Student: The target is a protein with a ribosomal protein eL8/eL30/eS12/Gadd45 domain. Its sequence is: MITTKQRLLQLLGLAQRASKIVSGEPQVLTAIRTQSAKLVFVGSDSGQATAKKIRDKCHYYQIDITEALSKQELSMALGRKRTVIAVVDQGFAKKMAQLVNQMQTG

The starting binder is a nanobody: EVQLVESGGGVVQPGRSLRLSCAASGFTISDYKMHWVRQAPGKGLEWIGNIWSDGDIIYNPSLKSLVTISRDDSTNTLYLQMNSLRAEDTAIYYCARLKLLFFGMGYWGKGTLVTVSS

Modelled complex:
């Protein structure tokens, strides 16, 4: 049985293969400012300064942000070391948001 | 100031329907993502679903057949229609203006109690 978290990781991998993920703090900040970011992931175990910077920008530009996955989980889903990423497709973002909301209910 | 007030809860018999309301003030409800969340006695929070500013409605799949979310922009009110209620649907039902994630972030109503007694 695939858990909700496993479904989220699979969907992130699919979005990566579809070229709908931007990675790295400068590229994610640009995607936030331009509204191309539809959902931002910051690793749950990221440094406080990095997490605060990204959260503050998402707040200002009204972009959804989640810390539902650790850096390790993000890296495993995307096949490379990742701390912060943006999903730049609304369809993927809504499906991922659904899974994140389900995970919060445990 | 942002306020959310749920109403419509009460005691209902199993199998019946109930519609909950969430009156919003201090903001235009259609400009934000709005959620319904419930908490059964002794349990954690369970996300029911949300309505996005563009009108898309996304449900928790485990509840999708039992609930319908709607929004009336002219009255600034969010609704939760629940059908075929069961004892396990007994809970406090909350509406919330949340971004995505942590249920402790955002604006929450006080909740309305629904008791389904058999």
């Amino acid at each position: 049985m695939i858990t909700t978290k496993q479904r989220l990781l699979q969907l992130l991998g699919l979005a990566q293969r579809a070229s709908k993920i931007v990675s790295g703090e400068p590229q994610v900040l640009t995607a936030i400012r331009t509204q191309s970011a539809k959902l931002v992931f910051v690793g749950s175990d990221s440094g406080q300064a990095t997490a605060k910077k990204i959260r503050d920008k998402c707040h200002y530009y009204q972009i959804d942000i989640t810390e539902a996955l650790s850096k390790q989980e993000l890296s495993m889903a995307l096949g490379r070391k990742r701390t912060v990423i943006a999903v730049v497709d609304q369809g993927f973002a809504k499906k991922m948001a659904q899974l994140v909301n389900q995970m919060q209910t445990g | 100031e942002v306020q959310l007030v749920e109403s419509g809860g009460g005691v209902v018999q199993p199998g019946r329907s109930l519609r909950l309301s969430c009156a919003a003030s201090g903001f235009t409800i259609s400009d934000y993502k709005m959620h319904w969340v419930r908490q059964a006695p002794g349990k954690g929070l369970e996300w029911i679903g949300n309505i996005w500013s563009d009108g898309d409605i996304i449900y928790n799949p485990s509840l999708k057949s039992l609930v319908t979310i709607s929004r009336d922009d002219s009255t600034n009110t969010l609704y939760l229609q629940m059908n075929s209620l069961r004892a396990e649907d007994t809970a406090i039902y909350y509406c919330a203006r949340l971004k995505l994630l942590f249920f402790g972030m955002g604006y929450w109503g006080k909740g309305t109690l629904v008791t389904v007694s058999s």

Where does it sit?

Tutor: Against a helix near the target's C-terminus, the tail beyond it, and a neighboring loop around D64. The binder's CDR1 and CDR3 reach that loop, while CDR2 and part of the framework meet the helix. Numbering is sequential along each chain, not by an antibody scheme. All structures and binding effects here are inferred by computation, not observed.

Student: What does F102L in the binder do?

Tutor: Predicted binding is about unchanged, so the start remains the running best. In CDR3, phenylalanine rests against target E67, whereas leucine only grazes target Q104. Binder E46 also loses target T105, and binder L101 loses target I65, with no clear net cost.

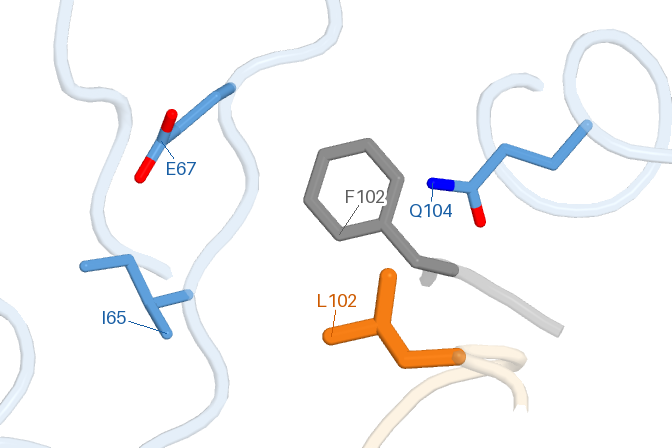
F102L near target I65, E67 and Q104, with the old side chain gray, the new one orange and target residues blue. Each close-up shows one of several predicted models, with close polar atoms joined by dashes; only those that persist from model to model count as bonds in the text.

Student: And L101K, next door?

Tutor: It is predicted to destabilize the complex, and is not kept. The leucine lies against target I65 and T66; with lysine, the model cannot place the binder reliably. A charge may be costly where a nonpolar side chain covers the target.

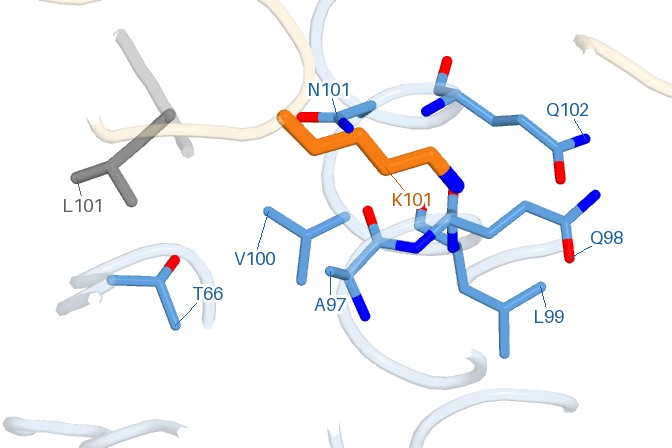
L101K laid onto the earlier design's pose, near target T66, A97, V100 and N101.

Student: What about K33G in CDR1?

Tutor: Predicted affinity decreases, so lysine stays. It forms a salt bridge with target D64. Glycine has no side chain to pair with that acid, which may explain why the binder's position becomes uncertain.

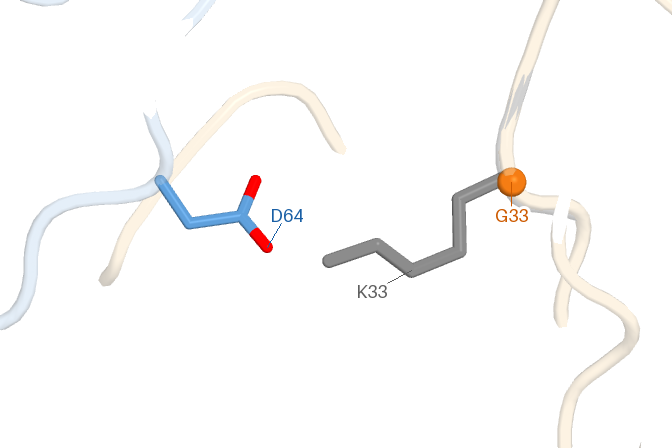
K33G laid onto the earlier design's pose, beside target D64.

Student: How does L100G in CDR3 fare?

Tutor: This variant is predicted to bind more tightly and becomes the running best. Leucine contacts target L39, D64 and A97, while glycine just brushes target D64 and I65. Lost contacts do not explain a gain, but glycine's small size and flexible backbone may let the loop settle differently.

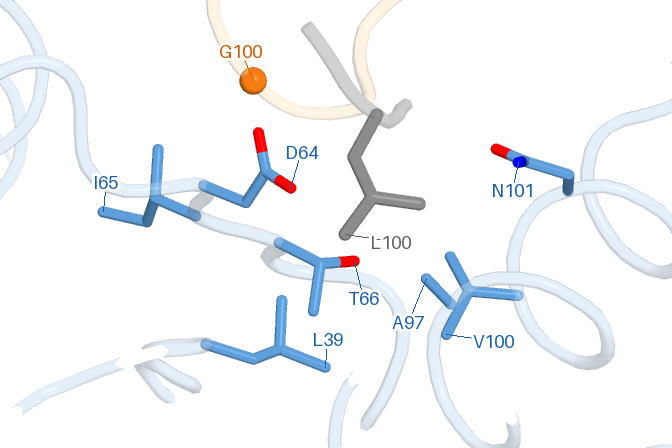
L100G among target residues including L39, D64, I65 and A97.

Student: With G100 in the binder, what do W52S and K99R do together?

Tutor: Predicted binding is far weaker, and both are dropped. Beforehand, W52 in CDR2 leans on target K94, and K99 in CDR3 has a glancing contact with target H59. Afterward, no dependable arrangement emerges. Losing the aromatic ring is a plausible cause, but this step cannot separate the two replacements.

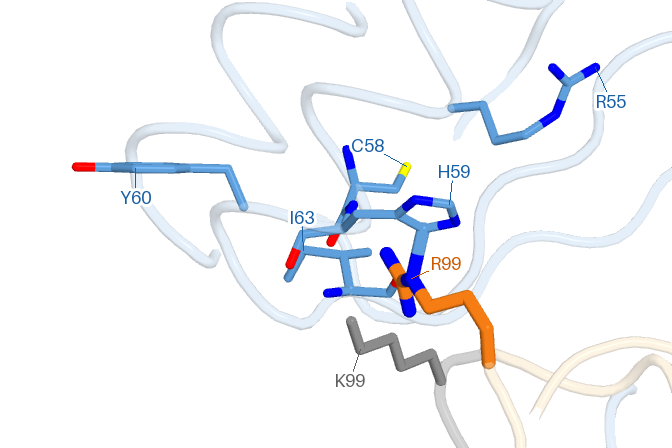
K99R near target R55, C58, H59, Y60 and I63.

Student: And I58H with M105R?

Tutor: Predicted affinity holds about level, and the running best stands. In CDR2, histidine keeps isoleucine's contact with target Q98 and adds target K94. In CDR3, methionine skims target H59, and arginine skims both that residue and target R55. Target T105 gains a contact with binder F103 but loses a backbone hydrogen bond with binder W47, so gains and losses may cancel.

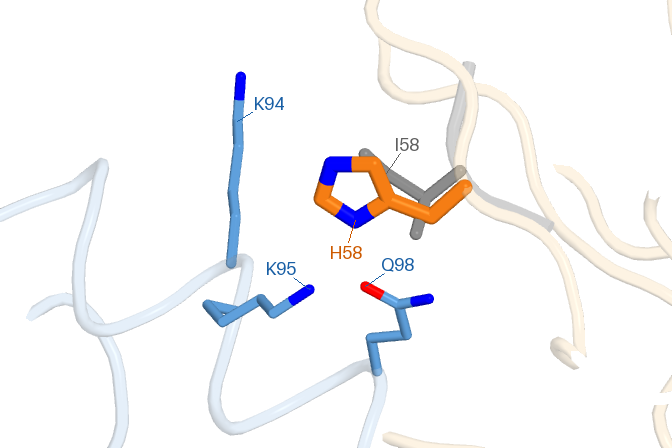
I58H beside target K94, K95 and Q98.

Student: What does F102L do now that the binder carries G100?

Tutor: By the model, it is about as likely to bind as the running best, so phenylalanine stays. The ring's contacts with target T66 and E67 give way to a backbone hydrogen bond with target N101. The ring appears dispensable in both backgrounds.

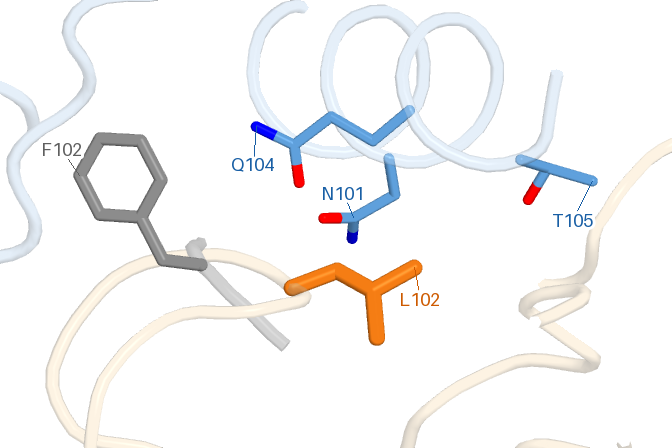
F102L near target N101, Q104 and T105, with the old binder laid onto the new pose.

Student: What comes of W52Y with M105D?

Tutor: The pair is predicted to stabilize the complex greatly, and both join the running best. Tyrosine rests on target K94 as tryptophan does. Aspartate gives up methionine's faint touch on target H59 and finds no steady partner, and binder W47 loses its backbone hydrogen bond to target T105. These contacts do not account for the gain, and neither replacement can be credited alone.

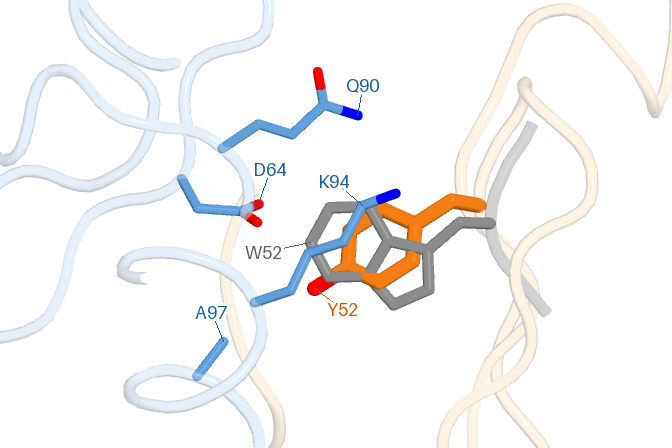
W52Y near target D64, Q90, K94 and A97.

Student: How about H35T and Y59Q?

Tutor: Predicted affinity decreases sharply, so neither is kept. H35 in CDR1 lightly touches target N101, while threonine has no lasting contact. Y59 in CDR2 makes a backbone hydrogen bond to target Q98, which glutamine hardly reaches. New contacts, from binder I58 to target K94 and binder P61 to target Q98, do not compensate. The original side chains may help hold the binding face in shape.

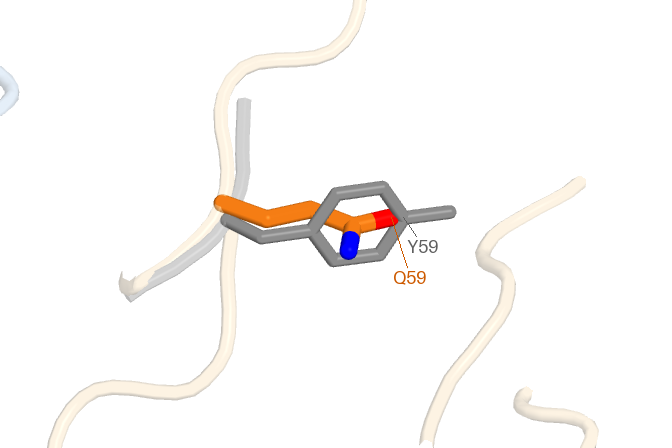
Y59Q, with no target residue close enough to be drawn.

Student: And I58Y with G100L?

Tutor: That variant is predicted to bind more weakly and is set aside. Tyrosine adds target K94 to isoleucine's contact with target Q98. Leucine presses on target D64, where glycine only brushes target D64 and I65. The loss fits the earlier preference for glycine over leucine, though the tyrosine may contribute.

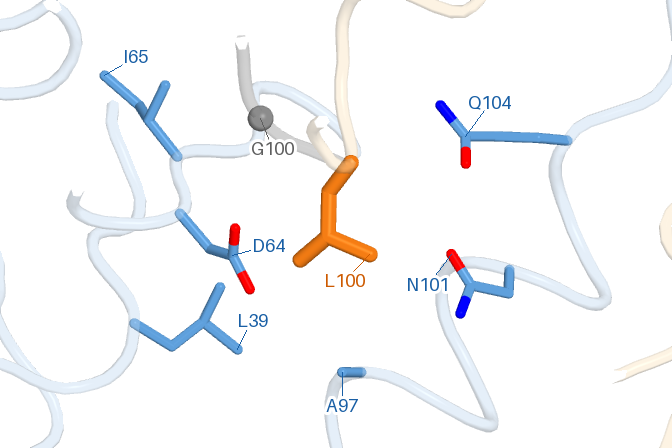
G100L among target residues including L39, D64, I65 and A97.

Student: What does L101I do?

Tutor: Predicted binding is weaker, so leucine stays. By now it nestles among target L39, D64, T66, A97 and V100, a largely nonpolar patch that binder L100 partly covers in the starting design. Isoleucine meets the same residues and adds a backbone hydrogen bond to target Q104, so the contacts leave the loss unexplained. Its branch close to the backbone may fit less comfortably.

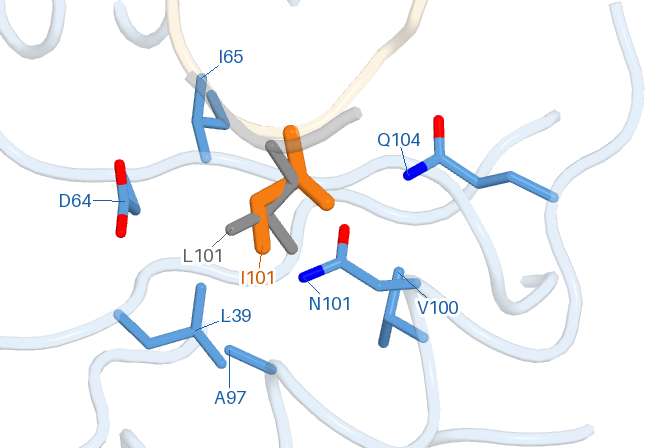
L101I among target residues including L39, D64, A97, V100 and Q104.

Student: What about D54Y and D56Y in CDR2?

Tutor: The variant is much less likely to bind, by the model, and both aspartates stay. Each forms a salt bridge with target K94, and binder D54 also hydrogen-bonds to target Q90. With two tyrosines, the binder has no convincing placement. Bulky neutral rings probably cannot substitute for that charge pairing, though the share of each position is unknown.

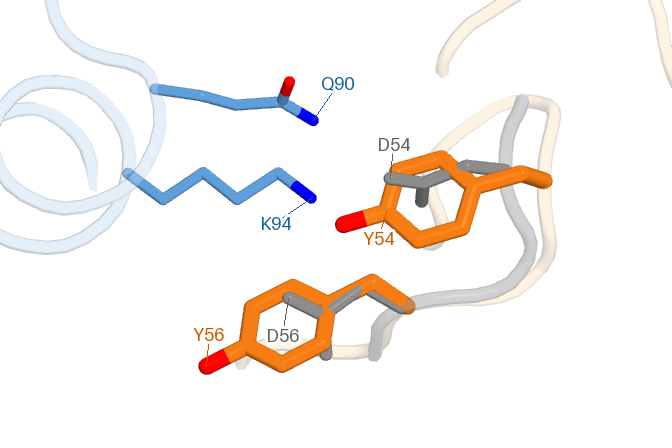
D54Y and D56Y laid onto the earlier design's pose, beside target Q90 and K94.

Student: And K33F?

Tutor: It is predicted to destabilize the complex severely, and is discarded. Phenylalanine cannot make lysine's salt bridge to target D64, and the model is unsure where the binder sits. Since both a tiny residue and a large neutral one lose ground here, the positive charge is probably what matters.

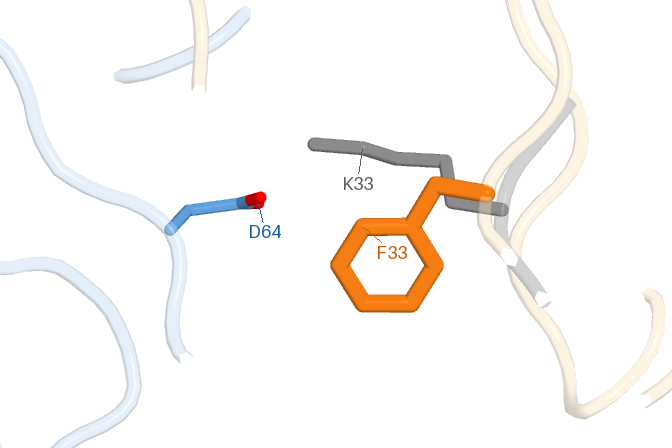
K33F beside target D64.

Student: How does F102T fare?

Tutor: Predicted affinity increases, making this the running best. Going into this step, phenylalanine lies against target N101 and Q104, with a backbone hydrogen bond to the former. Threonine only grazes target Q104, but binder F103 gains a backbone hydrogen bond to that residue. A small polar side chain may let the loop meet the target's tail more favorably; leucine brings no such benefit in the earlier backgrounds.

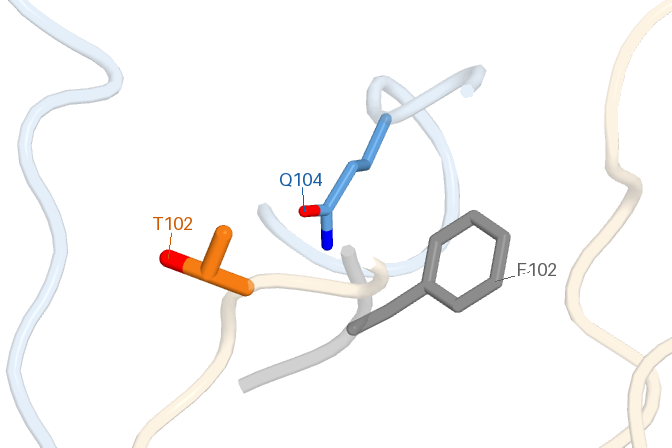
F102T beside target Q104, with the old binder laid onto the new pose.

Student: What happens with H35S and G100H?

Tutor: The variant is predicted to bind far more weakly, so neither carries forward. Serine loses histidine's light touch on target N101. At binder position 100, faint contacts with target H59, D64 and I65 become firmer ones with target R55 and I65, and binder K33 gains close contact with target D64. Bulk at 100 may disturb the loop, but both steps that replace binder H35 bring large losses, so either replacement could be responsible.

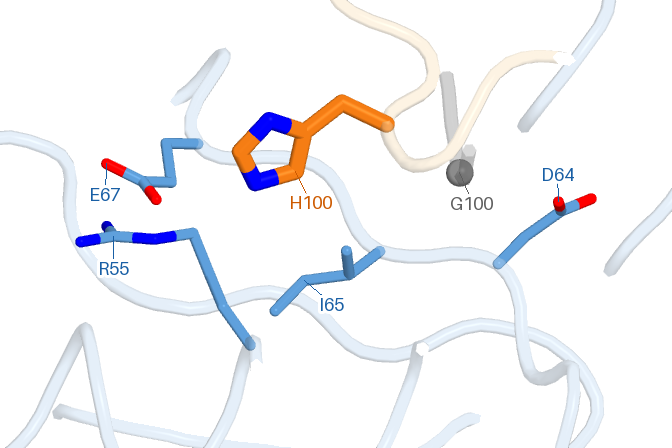
G100H near target R55, D64, I65 and E67.

Student: And D31G with G104K?

Tutor: Predicted binding is stronger, and both enter the running best. In CDR1, aspartate has no steady partner, and glycine just reaches target Q62. At position 104 in CDR3, neither residue holds a target contact. Direct contacts therefore explain little. Both replacements make the binder more positive and may alter loop flexibility, but neither is tested alone.

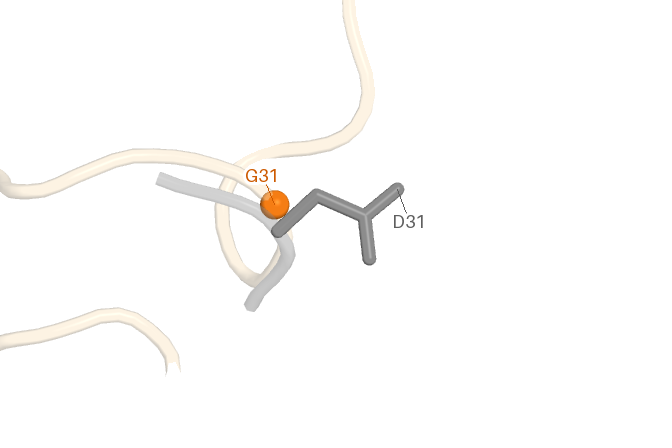
D31G, with no target residue near enough to be drawn.

Student: What does L101I do in this background?

Tutor: By the model, it makes the design less likely to bind, and leucine stays. Isoleucine retains target D64, T66 and V100 and the backbone hydrogen bond to target Q104. It loses leucine's contacts with target L39 and A97, along with a backbone-to-backbone hydrogen bond to target I65. The two side chains are isomers, which points to shape as the cause.

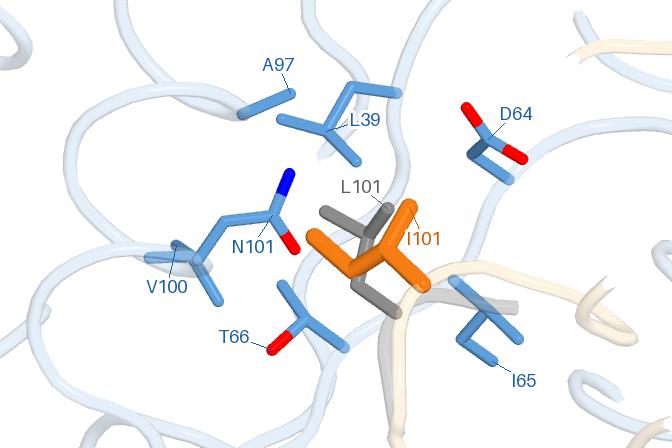
L101I among target residues including L39, I65, T66, A97 and V100.

Student: How about K99Q?

Tutor: Predicted affinity is essentially the same, and the running best keeps lysine. Both side chains lie against target H59, suggesting that this contact needs no positive charge. Binder D54 loses its hydrogen bond to target Q90 without an evident penalty.

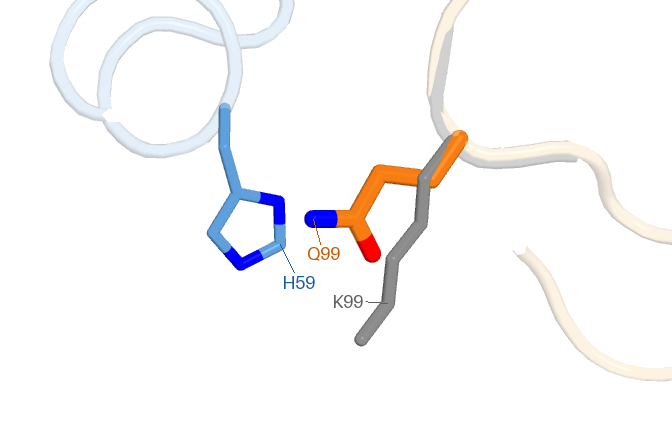
K99Q beside target H59.

Student: And L101T?

Tutor: It is predicted to destabilize the complex, so leucine remains. Threonine preserves the backbone hydrogen bonds to target I65 and Q104 and the contacts with target A97 and V100. It hydrogen-bonds to target T66, but lacks leucine's close fit against target L39 and D64. The new polar bond apparently does not repay the loss of a longer nonpolar side chain.

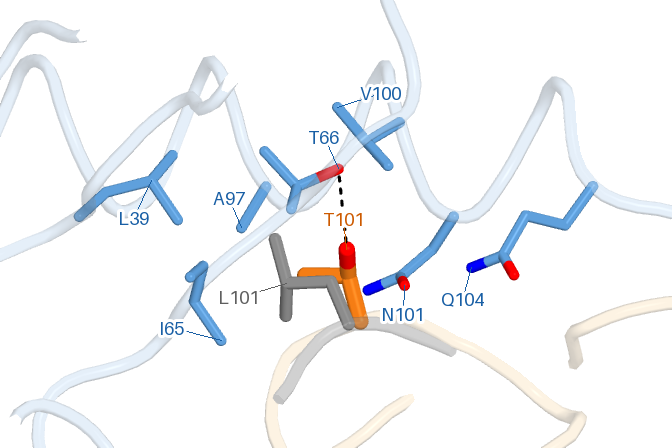
L101T among target residues including L39, I65, T66, A97 and V100.

Student: Which design ranks highest overall?

Tutor: The one carrying D31G, W52Y, L100G, F102T, G104K and M105D. Its predicted binding is far stronger than the start's, and its interface is modelled with confidence. Its sequence is: EVQLVESGGGVVQPGRSLRLSCAASGFTISGYKMHWVRQAPGKGLEWIGNIYSDGDIIYNPSLKSLVTISRDDSTNTLYLQMNSLRAEDTAIYYCARLKGLTFKDGYWGKGTLVTVSS

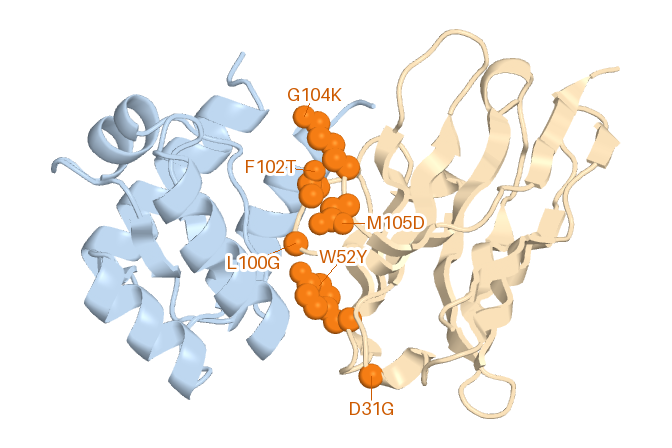
The whole final complex, with the target pale blue, the binder pale orange and side chains that differ from the start as orange spheres.

Student: So what does this target want from a binder?

Tutor: The predictions favor matched charges at two places: binder K33 against target D64, and binder D54 and D56 against target K94. They also favor leucine at binder position 101, covering target L39, A97 and V100 while its backbone pairs with target I65. Lysine, isoleucine and threonine all lower predicted affinity there.

Along the target's helix, the favored design has an aromatic ring at binder position 52 against target K94, with binder W47, I58 and Y59 gathered around target Q98. Binder F103 holds the tail at target Q104. On either side of binder L101, the predictions prefer small residues, glycine at 100 and threonine at 102. W52Y with M105D, and D31G with G104K, are supported only as pairs.

The predictions argue against removing the salt bridges or putting bulk back at binder position 100. They also suggest caution with binder H35 and Y59 and with removing the ring at 52, though that evidence comes from paired replacements. Extra contacts alone are a poor guide, since several variants gain them with no rise in predicted affinity.